Nanobody mutations against a Methanoculleus cupredoxin-like protein

The target was an EfeO-type cupredoxin-like domain-containing protein from Methanoculleus, or possibly one domain of it.

Target sequence: MTPEAARAAERATVAIAAENFGFSTEAITVPAGAEVTIEFDNRDDGVPHNVAVYTDSSAAEAIFVGEIVTGPTRTTYIFTAPETPGNYFFRCDVHPSMHGAFIVA

Starting nanobody, numbered sequentially along the chain: QVQLQESGGGSVQAGGSLRLSCVASGSFSSIFTMDWYRQAPGKQRELVAGITLGGLIFYGDFVKGRFTISRDNAKNTVYLQMDSLKPEDTAVYYCAADVKLRNGEYYLYWGHGTQVTVSS

A model of the two together, with the target as the first chain:
């Protein structure tokens, strides 16, 4: 038996930082159904931030809600992306003006 | 449009107190998070305090219990009570607000700042 089946699993690693009430990117693109690793770097000293992913900008239905961390802090979020390709939504739950597109391709 | 107007700055002796206010006005649906920042000459702007609509409160490390943030949602106003002031608290203090506009989108707005001067 070979380890090729484990290597066939789709994986995506994304680095995103929070600084001065802004994310370092306006878009995250991952394959459908991928195991997503977000390496989150909250650079805002004393400020709580997270990354949360929702089906749309209403934030009514969550796909993943990262733990809120107070900066400066680096943390890792791991979750499975939706199986359905499309444009989803990510934001900081403390500061919703910090947001972008979570694109599943 | 949304405007933020700070007030309550001024000069005080070390050990004294000041209370800052920031009023949001204009066309918006709601204000989610209101924050205070400060910037001293030659230094980078730093967070002083923040408060969300849901009641989450946070402070910069240098505050060490000397300042208290609060808000009055009916007046769209955030307050910063500053006690035990030190000369190193001398700075321009800025209000910022994460505001939900009527189209449902959120934007960050900044005030013009108010000077706080603390003499030894």
């Amino acid at each position: 038996m070979t380890p090729e089946a484990a290597r066939a699993a789709e994986r995506a690693t994304v680095a995103i930082a929070a600084e001065n009430f802004g994310f370092s990117t306006e878009a995250i693109t991952v394959p459908a159904g991928a195991e997503v690793t977000i390496e989150f770097d909250n650079r805002d000293d004393g400020v709580p931030h997270n990354v949360a992913v929702y089906t749309d900008s209403s934030a009514a239905e969550a796909i993943f809600v990262g733990e809120i961390v107070t900066g400066p802090t680096r943390t890792t979020y791991i979750f499975t992306a939706p199986e359905t390709p499309g444009n989803y939504f990510f934001r900081c739950d403390v500061h919703p003006s910090m947001h972008g597109a979570f694109i599943v391709a | 449009q949304v405007q933020l107007q700070e007030s309550g700055g001024g000069s005080v002796q070390a050990g004294g107190s000041l209370r800052l206010s920031c009023v949001a006005s204009g066309s918006f649906s709601s204000i989610f998070t209101m924050d205070w920042y400060r910037q001293a000459p030659g230094k980078q702007r730093e967070l002083v305090a923040g408060i969300t609509l849901g009641g989450l409160i946070f402070y910069g490390d240098f505050v060490k219990g000397r300042f208290t943030i609060s808000r009055d949602n009916a007046k769209n106003t955030v307050y910063l009570q500053m006690d035990s002031l030190k000369p190193e608290d001398t700075a321009v203090y800025y209000c910022a607000a994460d505001v939900k506009l009527r189209n449902g989108e959120y934007y960050l707005y900044w005030g013009h700042g108010t000077q706080v001067t603390v003499s030894s």

All structures and binding effects described here were predicted by computation, and none was measured.

Trial 1. D98P and Y106K were made in CDR3 of the starting nanobody, the current lead. D98 had rested against target H95, P96 and S97, hydrogen-bonding to the backbone and side chain of S97, while Y106 lay against P96 and S97. The variant probably bound far less strongly. It could not be placed reliably on the target, perhaps because proline could not supply the aspartate's hydrogen bonds and lysine offered no flat ring.

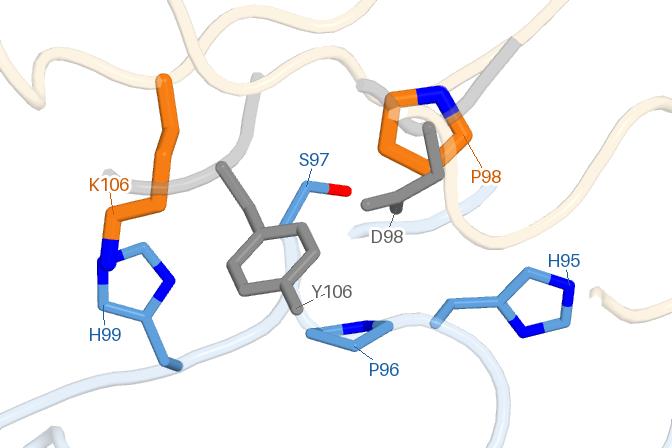
D98P and Y106K overlaid on the lead's pose near target H95, P96, S97 and H99, with old side chains gray, new ones orange and target residues blue. These views use one predicted model apiece and draw its polar contacts as dashes; the text goes by what most predictions agree on, which may be fewer bonds.

Trial 2. D35S (CDR1), T52L (CDR2), D98N and Y107L (both CDR3) were combined. Besides D98's bonds to target S97, the old contacts were faint: D35 grazed target F21 and H95, T52 grazed V94, and Y107 grazed S97. Per the model, the set probably impaired recognition of the target. No dependable pose emerged. Asparagine kept aspartate's shape but changed its charge and bonding pattern, which may have mattered.

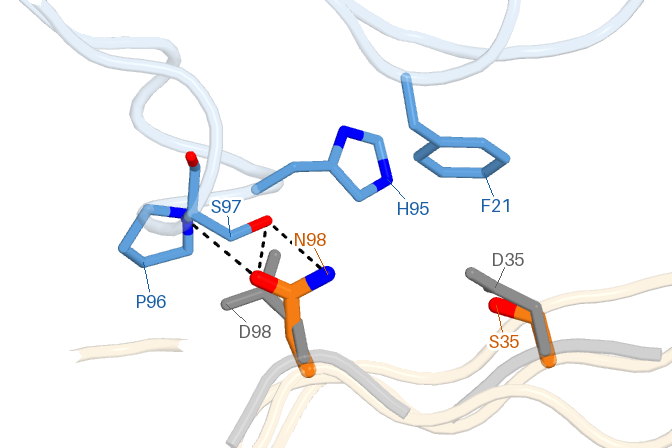
D98N and D35S beside target F21, H95, P96 and S97.

Trial 3. F32H and D35Y both altered CDR1, where F32 had covered target V94 and P96 and D35 had just reached F21 and H95. Once they were introduced, the predicted interaction weakened. The binding geometry was uncertain. Histidine may have suited the nonpolar patch less well, or tyrosine may have been too bulky.

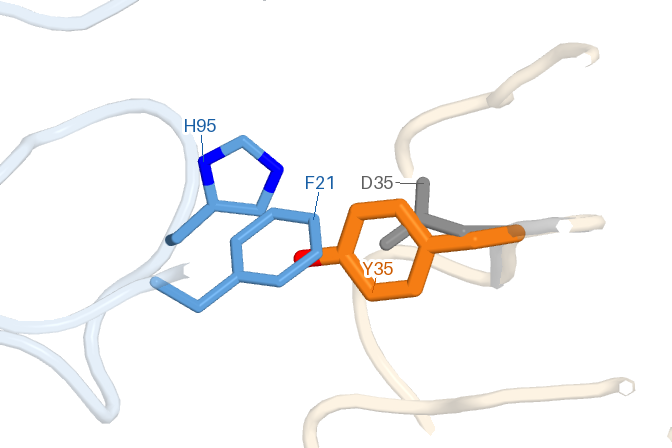
D35Y overlaid on the lead's pose near target F21 and H95.

Trial 4. D98G alone removed the side chain that had met target H95, P96 and S97. The D98G variant probably bound far less strongly. No convincing complex formed in the model, suggesting that the starting pose depended on the aspartate's grip on S97 or on a CDR3 less flexible than glycine allowed.

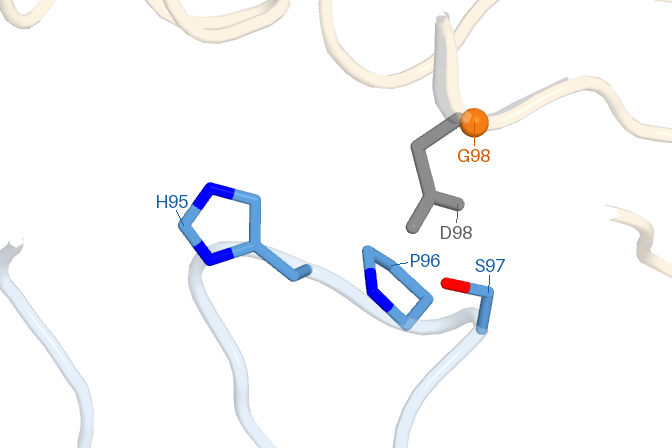
D98G overlaid on the lead's pose near target H95, P96 and S97.

Trial 5. F58V shortened a CDR2 residue that had leaned on target V47 and P48, and Y106F removed the hydroxyl from the ring beside target P96 and S97. Per the model, the pair probably impaired recognition. The pose was unresolved. Reduced nonpolar coverage by valine was a plausible cause, though the hydroxyl could also have counted.

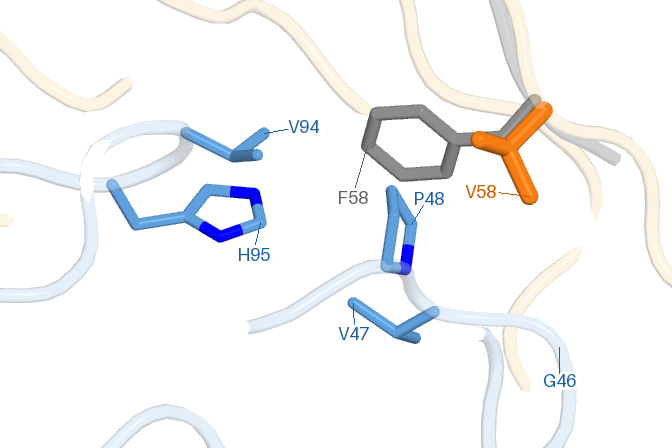
F58V beside target G46, V47, P48, V94 and H95.

Trial 6. L56G removed a CDR2 side chain touching target V94, and D98N again neutralized the partner of target S97. With both introduced, the computed interaction weakened sharply. The nanobody had no well-defined placement. The drop exceeded that of trial 2, which also contained D98N, so uncovering V94 may have added to the cost.

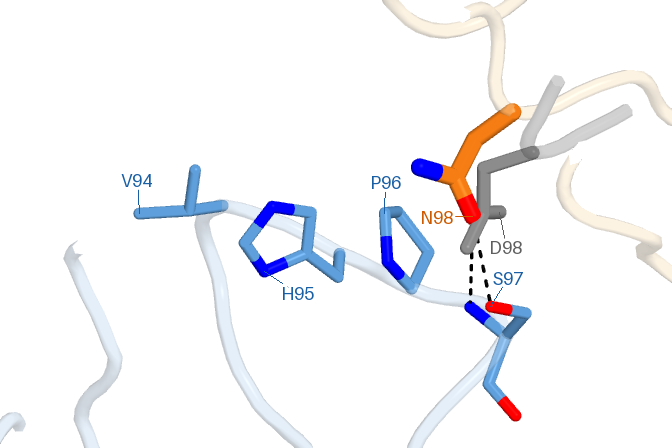
D98N beside target V94, H95, P96 and S97.

Trial 7. F32S, D35Y, Y106N and L108I were made together. The rings of F32 and Y106 had both met target P96, while L108 in CDR3 touched target F21 and D35 brushed F21 and H95. This variant probably bound far less strongly. Its contacts could not be assigned, but small polar groups in place of both rings likely left the proline poorly covered.

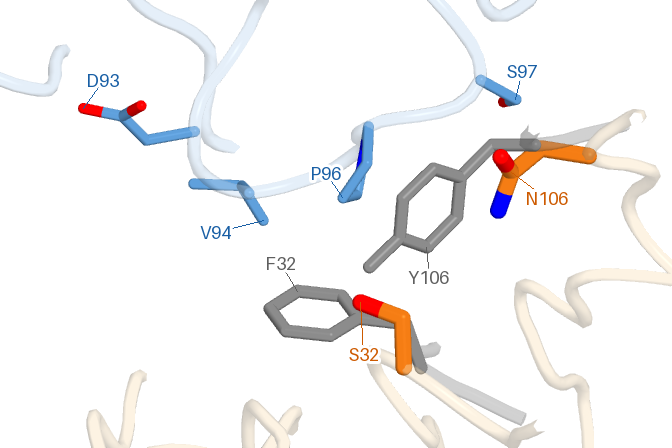
Y106N and F32S beside target D93, V94, P96 and S97.

Trial 8. D35E, Y59R (CDR2), D98S and Y107W were combined. D98 had bonded to target S97, whereas D35, Y59 and Y107 had only skimmed target F21 and H95, G46, and S97, respectively. Per the model, the combination probably impaired recognition severely. No trustworthy pose was found. Serine may have been too short to replace the aspartate, although the other mutations could have contributed.

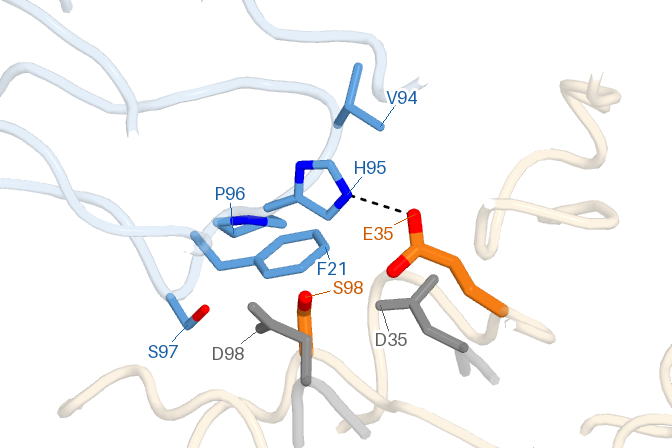
D98S and D35E beside target F21, V94, H95, P96 and S97.

Trial 9. D35Y enlarged the residue near target F21 and H95, and D98S shortened the one bonded to target S97. Once both were introduced, the predicted interaction became much weaker. The pose again stayed undefined. The loss was larger than with D35Y and F32H in trial 3, consistent with the starting design relying on D98.

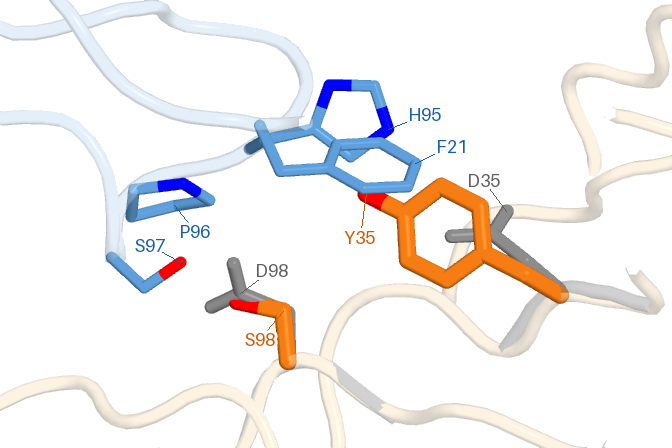
D98S and D35Y overlaid on the lead's pose near target F21, H95, P96 and S97.

Trial 10. T33W (CDR1) was combined with D98G, N103S and L108N (all CDR3). T33 had touched target H95 and hydrogen-bonded to the backbone of V94, D98 had held S97, L108 had touched F21, and N103 had no lasting contact. The variant probably bound far more strongly, and it became the current lead.

The pose shifted. W33 spread across target F21, H95 and P96 and hydrogen-bonded to S97, which G98 only grazed. N108 stayed against target F21 and bonded to the backbone of N20, while S103 made no stable contact. Elsewhere, D35 gained a hydrogen bond to target H95, F32 moved from V94 and P96 to S97, and framework Y37 moved from F21 to V47. Since D98G alone had been damaging, the large indole plausibly took over the aspartate's role, with glycine making room. No mutation's share of the gain was isolated.

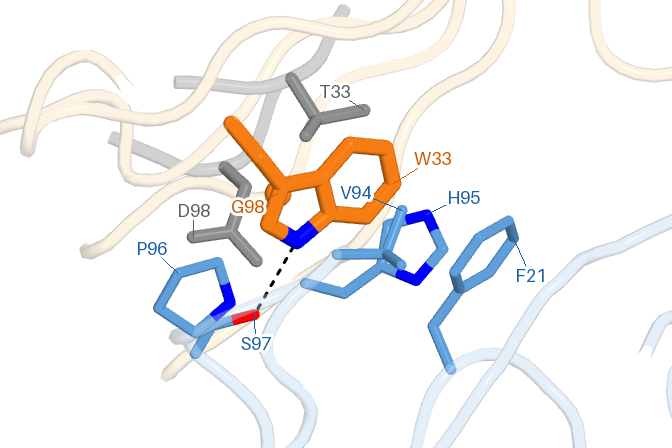
T33W and D98G beside target F21, V94, H95, P96 and S97.

Trial 11. W33T reversed the tryptophan spanning target F21, H95, P96 and S97, and F58Y added a hydroxyl to a ring now lying against target I68, D93 and V94. Per the model, the pair probably impaired recognition greatly. The complex could not be modelled with confidence. With T33 and G98, the nanobody likely lacked either way of holding that loop, though F58Y may also have hurt.

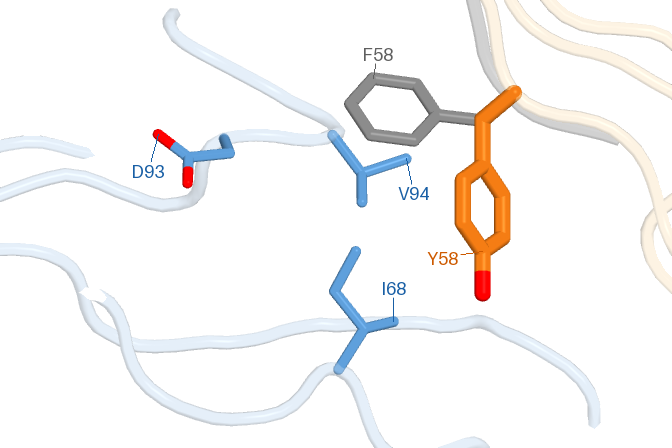
F58Y overlaid on the lead's pose near target I68, D93 and V94.

Trial 12. G98P and N108Y changed CDR3, where G98 had grazed target S97 and N108 had met F21 and the backbone of N20. Once they were introduced, the modelled interaction weakened greatly. No clear pose remained. Proline may have distorted the loop, and tyrosine may have been too large to keep the amide's backbone bond.

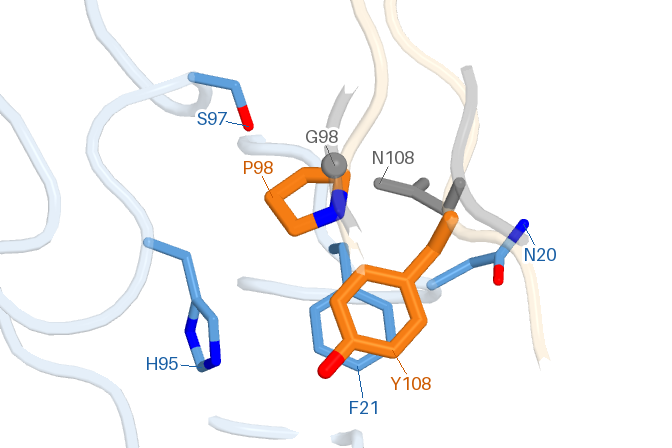
N108Y and G98P overlaid on the lead's pose near target N20, F21, H95 and S97.

Trial 13. D35S came with T52R, L56R and F58V. D35 had bonded to target H95, T52 had rested on P96, L56 had brushed R91 and D93, and F58 had covered I68, D93 and V94. The variant probably bound far less strongly. Its placement was unreliable. Shortening D35 and F58 could have cost their contacts, while the arginines put bulky positive charges near target P96 and R91.

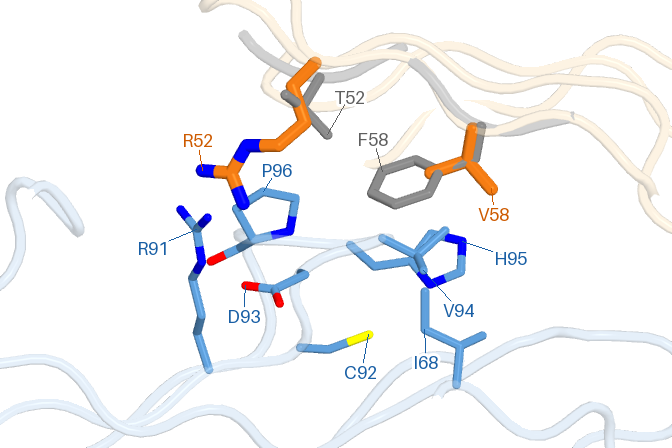
T52R and F58V overlaid on the lead's pose near target I68, R91, D93, V94, H95 and P96.

Trial 14. T52R, L56N, F58D and Y106S were combined. The old residues had met target P96 (T52), the fringes of R91 and D93 (L56), I68, D93 and V94 (F58), and S97 and H99 (Y106). Per the model, the set probably impaired recognition badly. No credible pose resulted. Two aromatic surfaces were gone, and the new D58 may have been repelled by target D93.

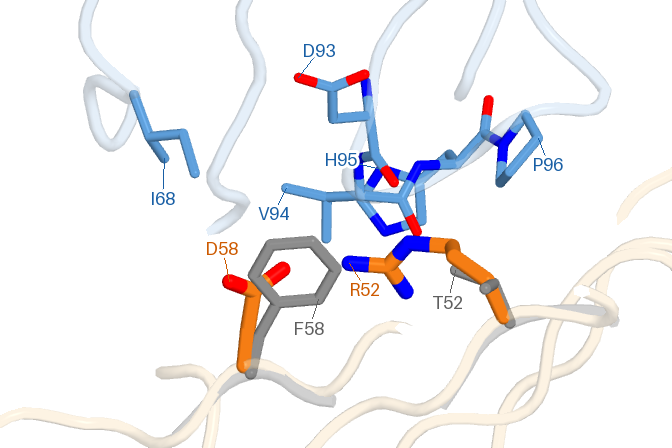
F58D and T52R overlaid on the lead's pose near target I68, D93, V94, H95 and P96.

Trial 15. F32E alone replaced the CDR1 ring lying against target S97. Once F32E was introduced, the predicted interaction strengthened, and the variant became the current lead. E32 touched the same serine, so the contacts did not explain the gain. Position 32 had left target V94 and P96 when the pose shifted, and a polar side chain may have suited its new surroundings better.

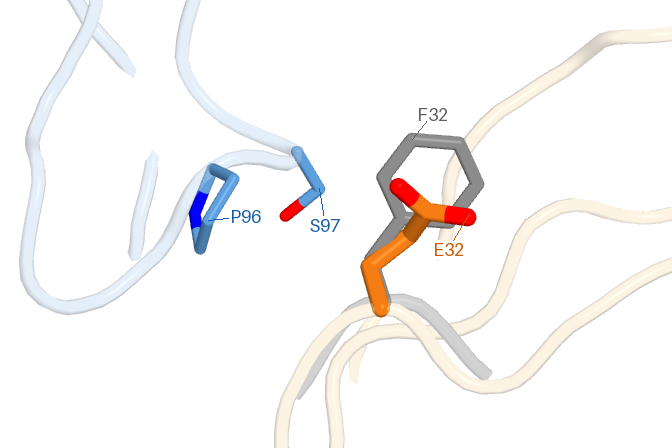
F32E beside target P96 and S97.

Trial 16. T52I changed the residue resting on target P96, and R102P changed a CDR3 residue with no persistent target contact. The variant probably bound about as strongly as the current lead, and neither mutation was kept. I52 still met P96, P102 made no lasting contact, and framework Q44 lost its contact with target D45. The mutations may have been neutral or may have offset each other.

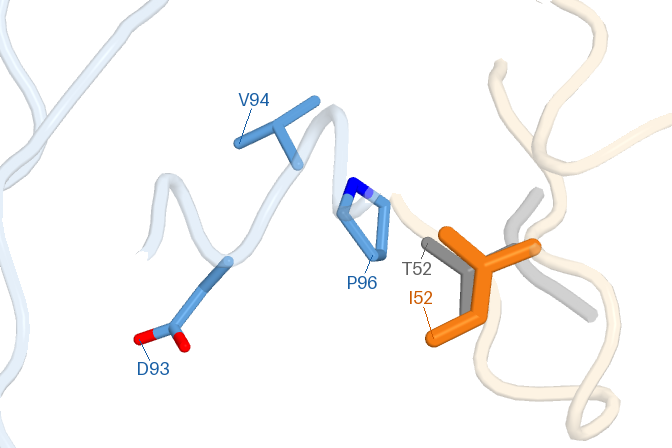
T52I beside target D93, V94 and P96.

Trial 17. T52I, at the contact with target P96, was paired with Y107G, at a position that no longer touched the target consistently. Per the model, the pair probably enhanced recognition, and the variant became the current lead. I52 lay against P96, G107 made no stable contact, and N108 switched its hydrogen bond from the backbone of target N20 to that of F21. Trial 16 hinted that T52I was not sufficient, so glycine may have let CDR3 settle differently, but neither mutation was tested alone.

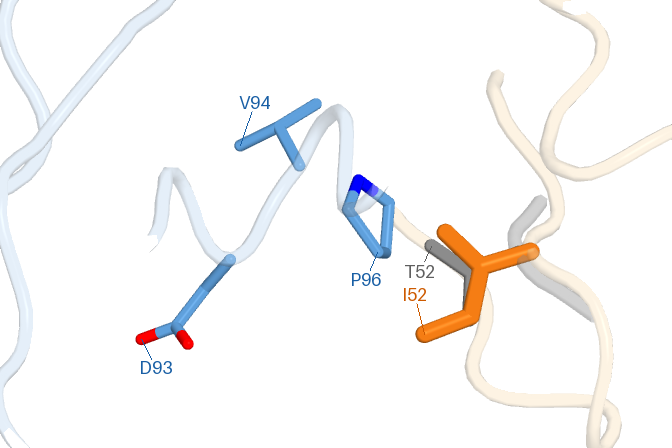
T52I beside target D93, V94 and P96.

Trial 18. D35W, I52K, Y106P and N108D were made together. D35 had bonded to target H95, I52 had touched P96, Y106 had lain against S97 and H99, and N108 had touched F21 and bonded to its backbone. With these introduced, the computed interaction weakened steeply. The pose was indeterminate. Each mutation changed the size or chemistry of an established contact, so no single cause stood out.

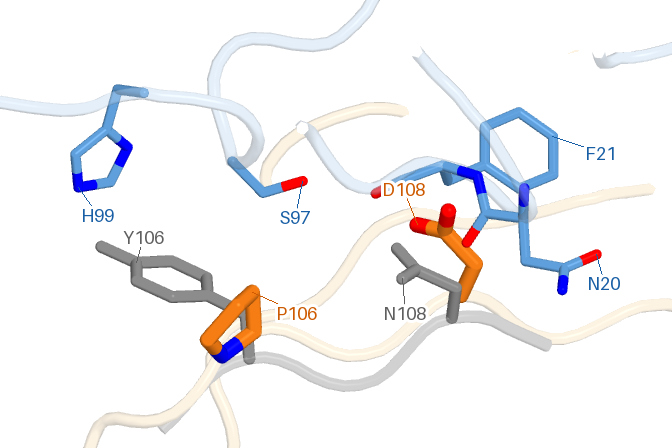
N108D and Y106P overlaid on the lead's pose near target N20, F21, S97 and H99.

Trial 19. F58Y altered the ring against target I68 and V94, and N108D altered the amide bonded to the backbone of target F21. The variant probably bound far less strongly. It could not be positioned with any certainty. Aspartate cannot ordinarily donate a hydrogen bond as asparagine can, and the tyrosine hydroxyl may have fitted poorly against nonpolar residues. Either could have been responsible.

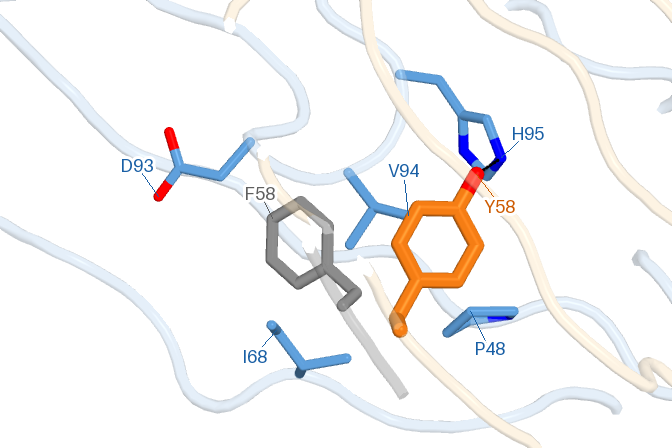
F58Y beside target P48, I68, D93, V94 and H95.

The best design overall came from trial 17 and carried F32E, T33W, T52I, D98G, N103S, Y107G and L108N. It was predicted to bind far more strongly than the starting nanobody, with a confidently modelled interface.

Final sequence: QVQLQESGGGSVQAGGSLRLSCVASGSFSSIEWMDWYRQAPGKQRELVAGIILGGLIFYGDFVKGRFTISRDNAKNTVYLQMDSLKPEDTAVYYCAAGVKLRSGEYGNYWGHGTQVTVSS

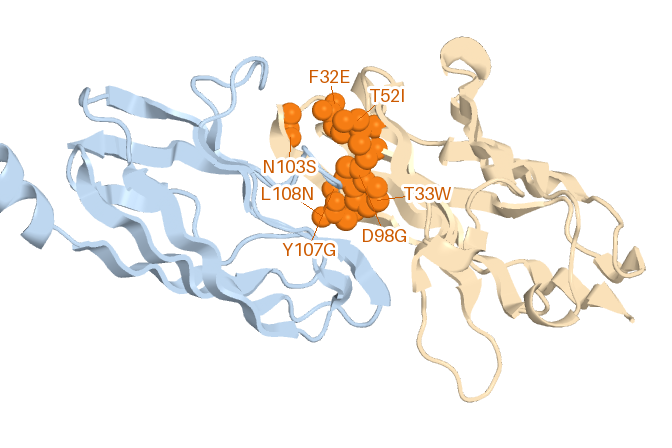
The whole final complex, with the target pale blue, the nanobody pale orange and side chains that differ from the start shown as orange spheres.

The predictions favored a binder that covered target F21 and the loop from V94 to S97. At the center, they favored a large aromatic hydrogen-bond donor at nanobody position 33, alongside glycine at 98 and an aspartate at 35 bonded to target H95. Around these sat nonpolar I52 on target P96, F58 on I68 and V94, aromatic Y106 on S97 and H99, polar E32 by S97, and the N108 amide at the backbone of F21, next to a flexible G107. The framework contributed too: W110 met target F21, Y37 met V47 and P48, L47 met P48, Q44 bonded to D45 and the backbone of G71, and R45 bonded to the backbone of D45.

The predictions disfavored removing D98 from the starting pose without compensation. They also went against variants with proline at 98, long positive side chains at 52, a replacement for F58 or Y106, a bulky ring at 35, or aspartate or tyrosine at 108. Most of these preferences came from combined mutations, so they were less certain for any one position.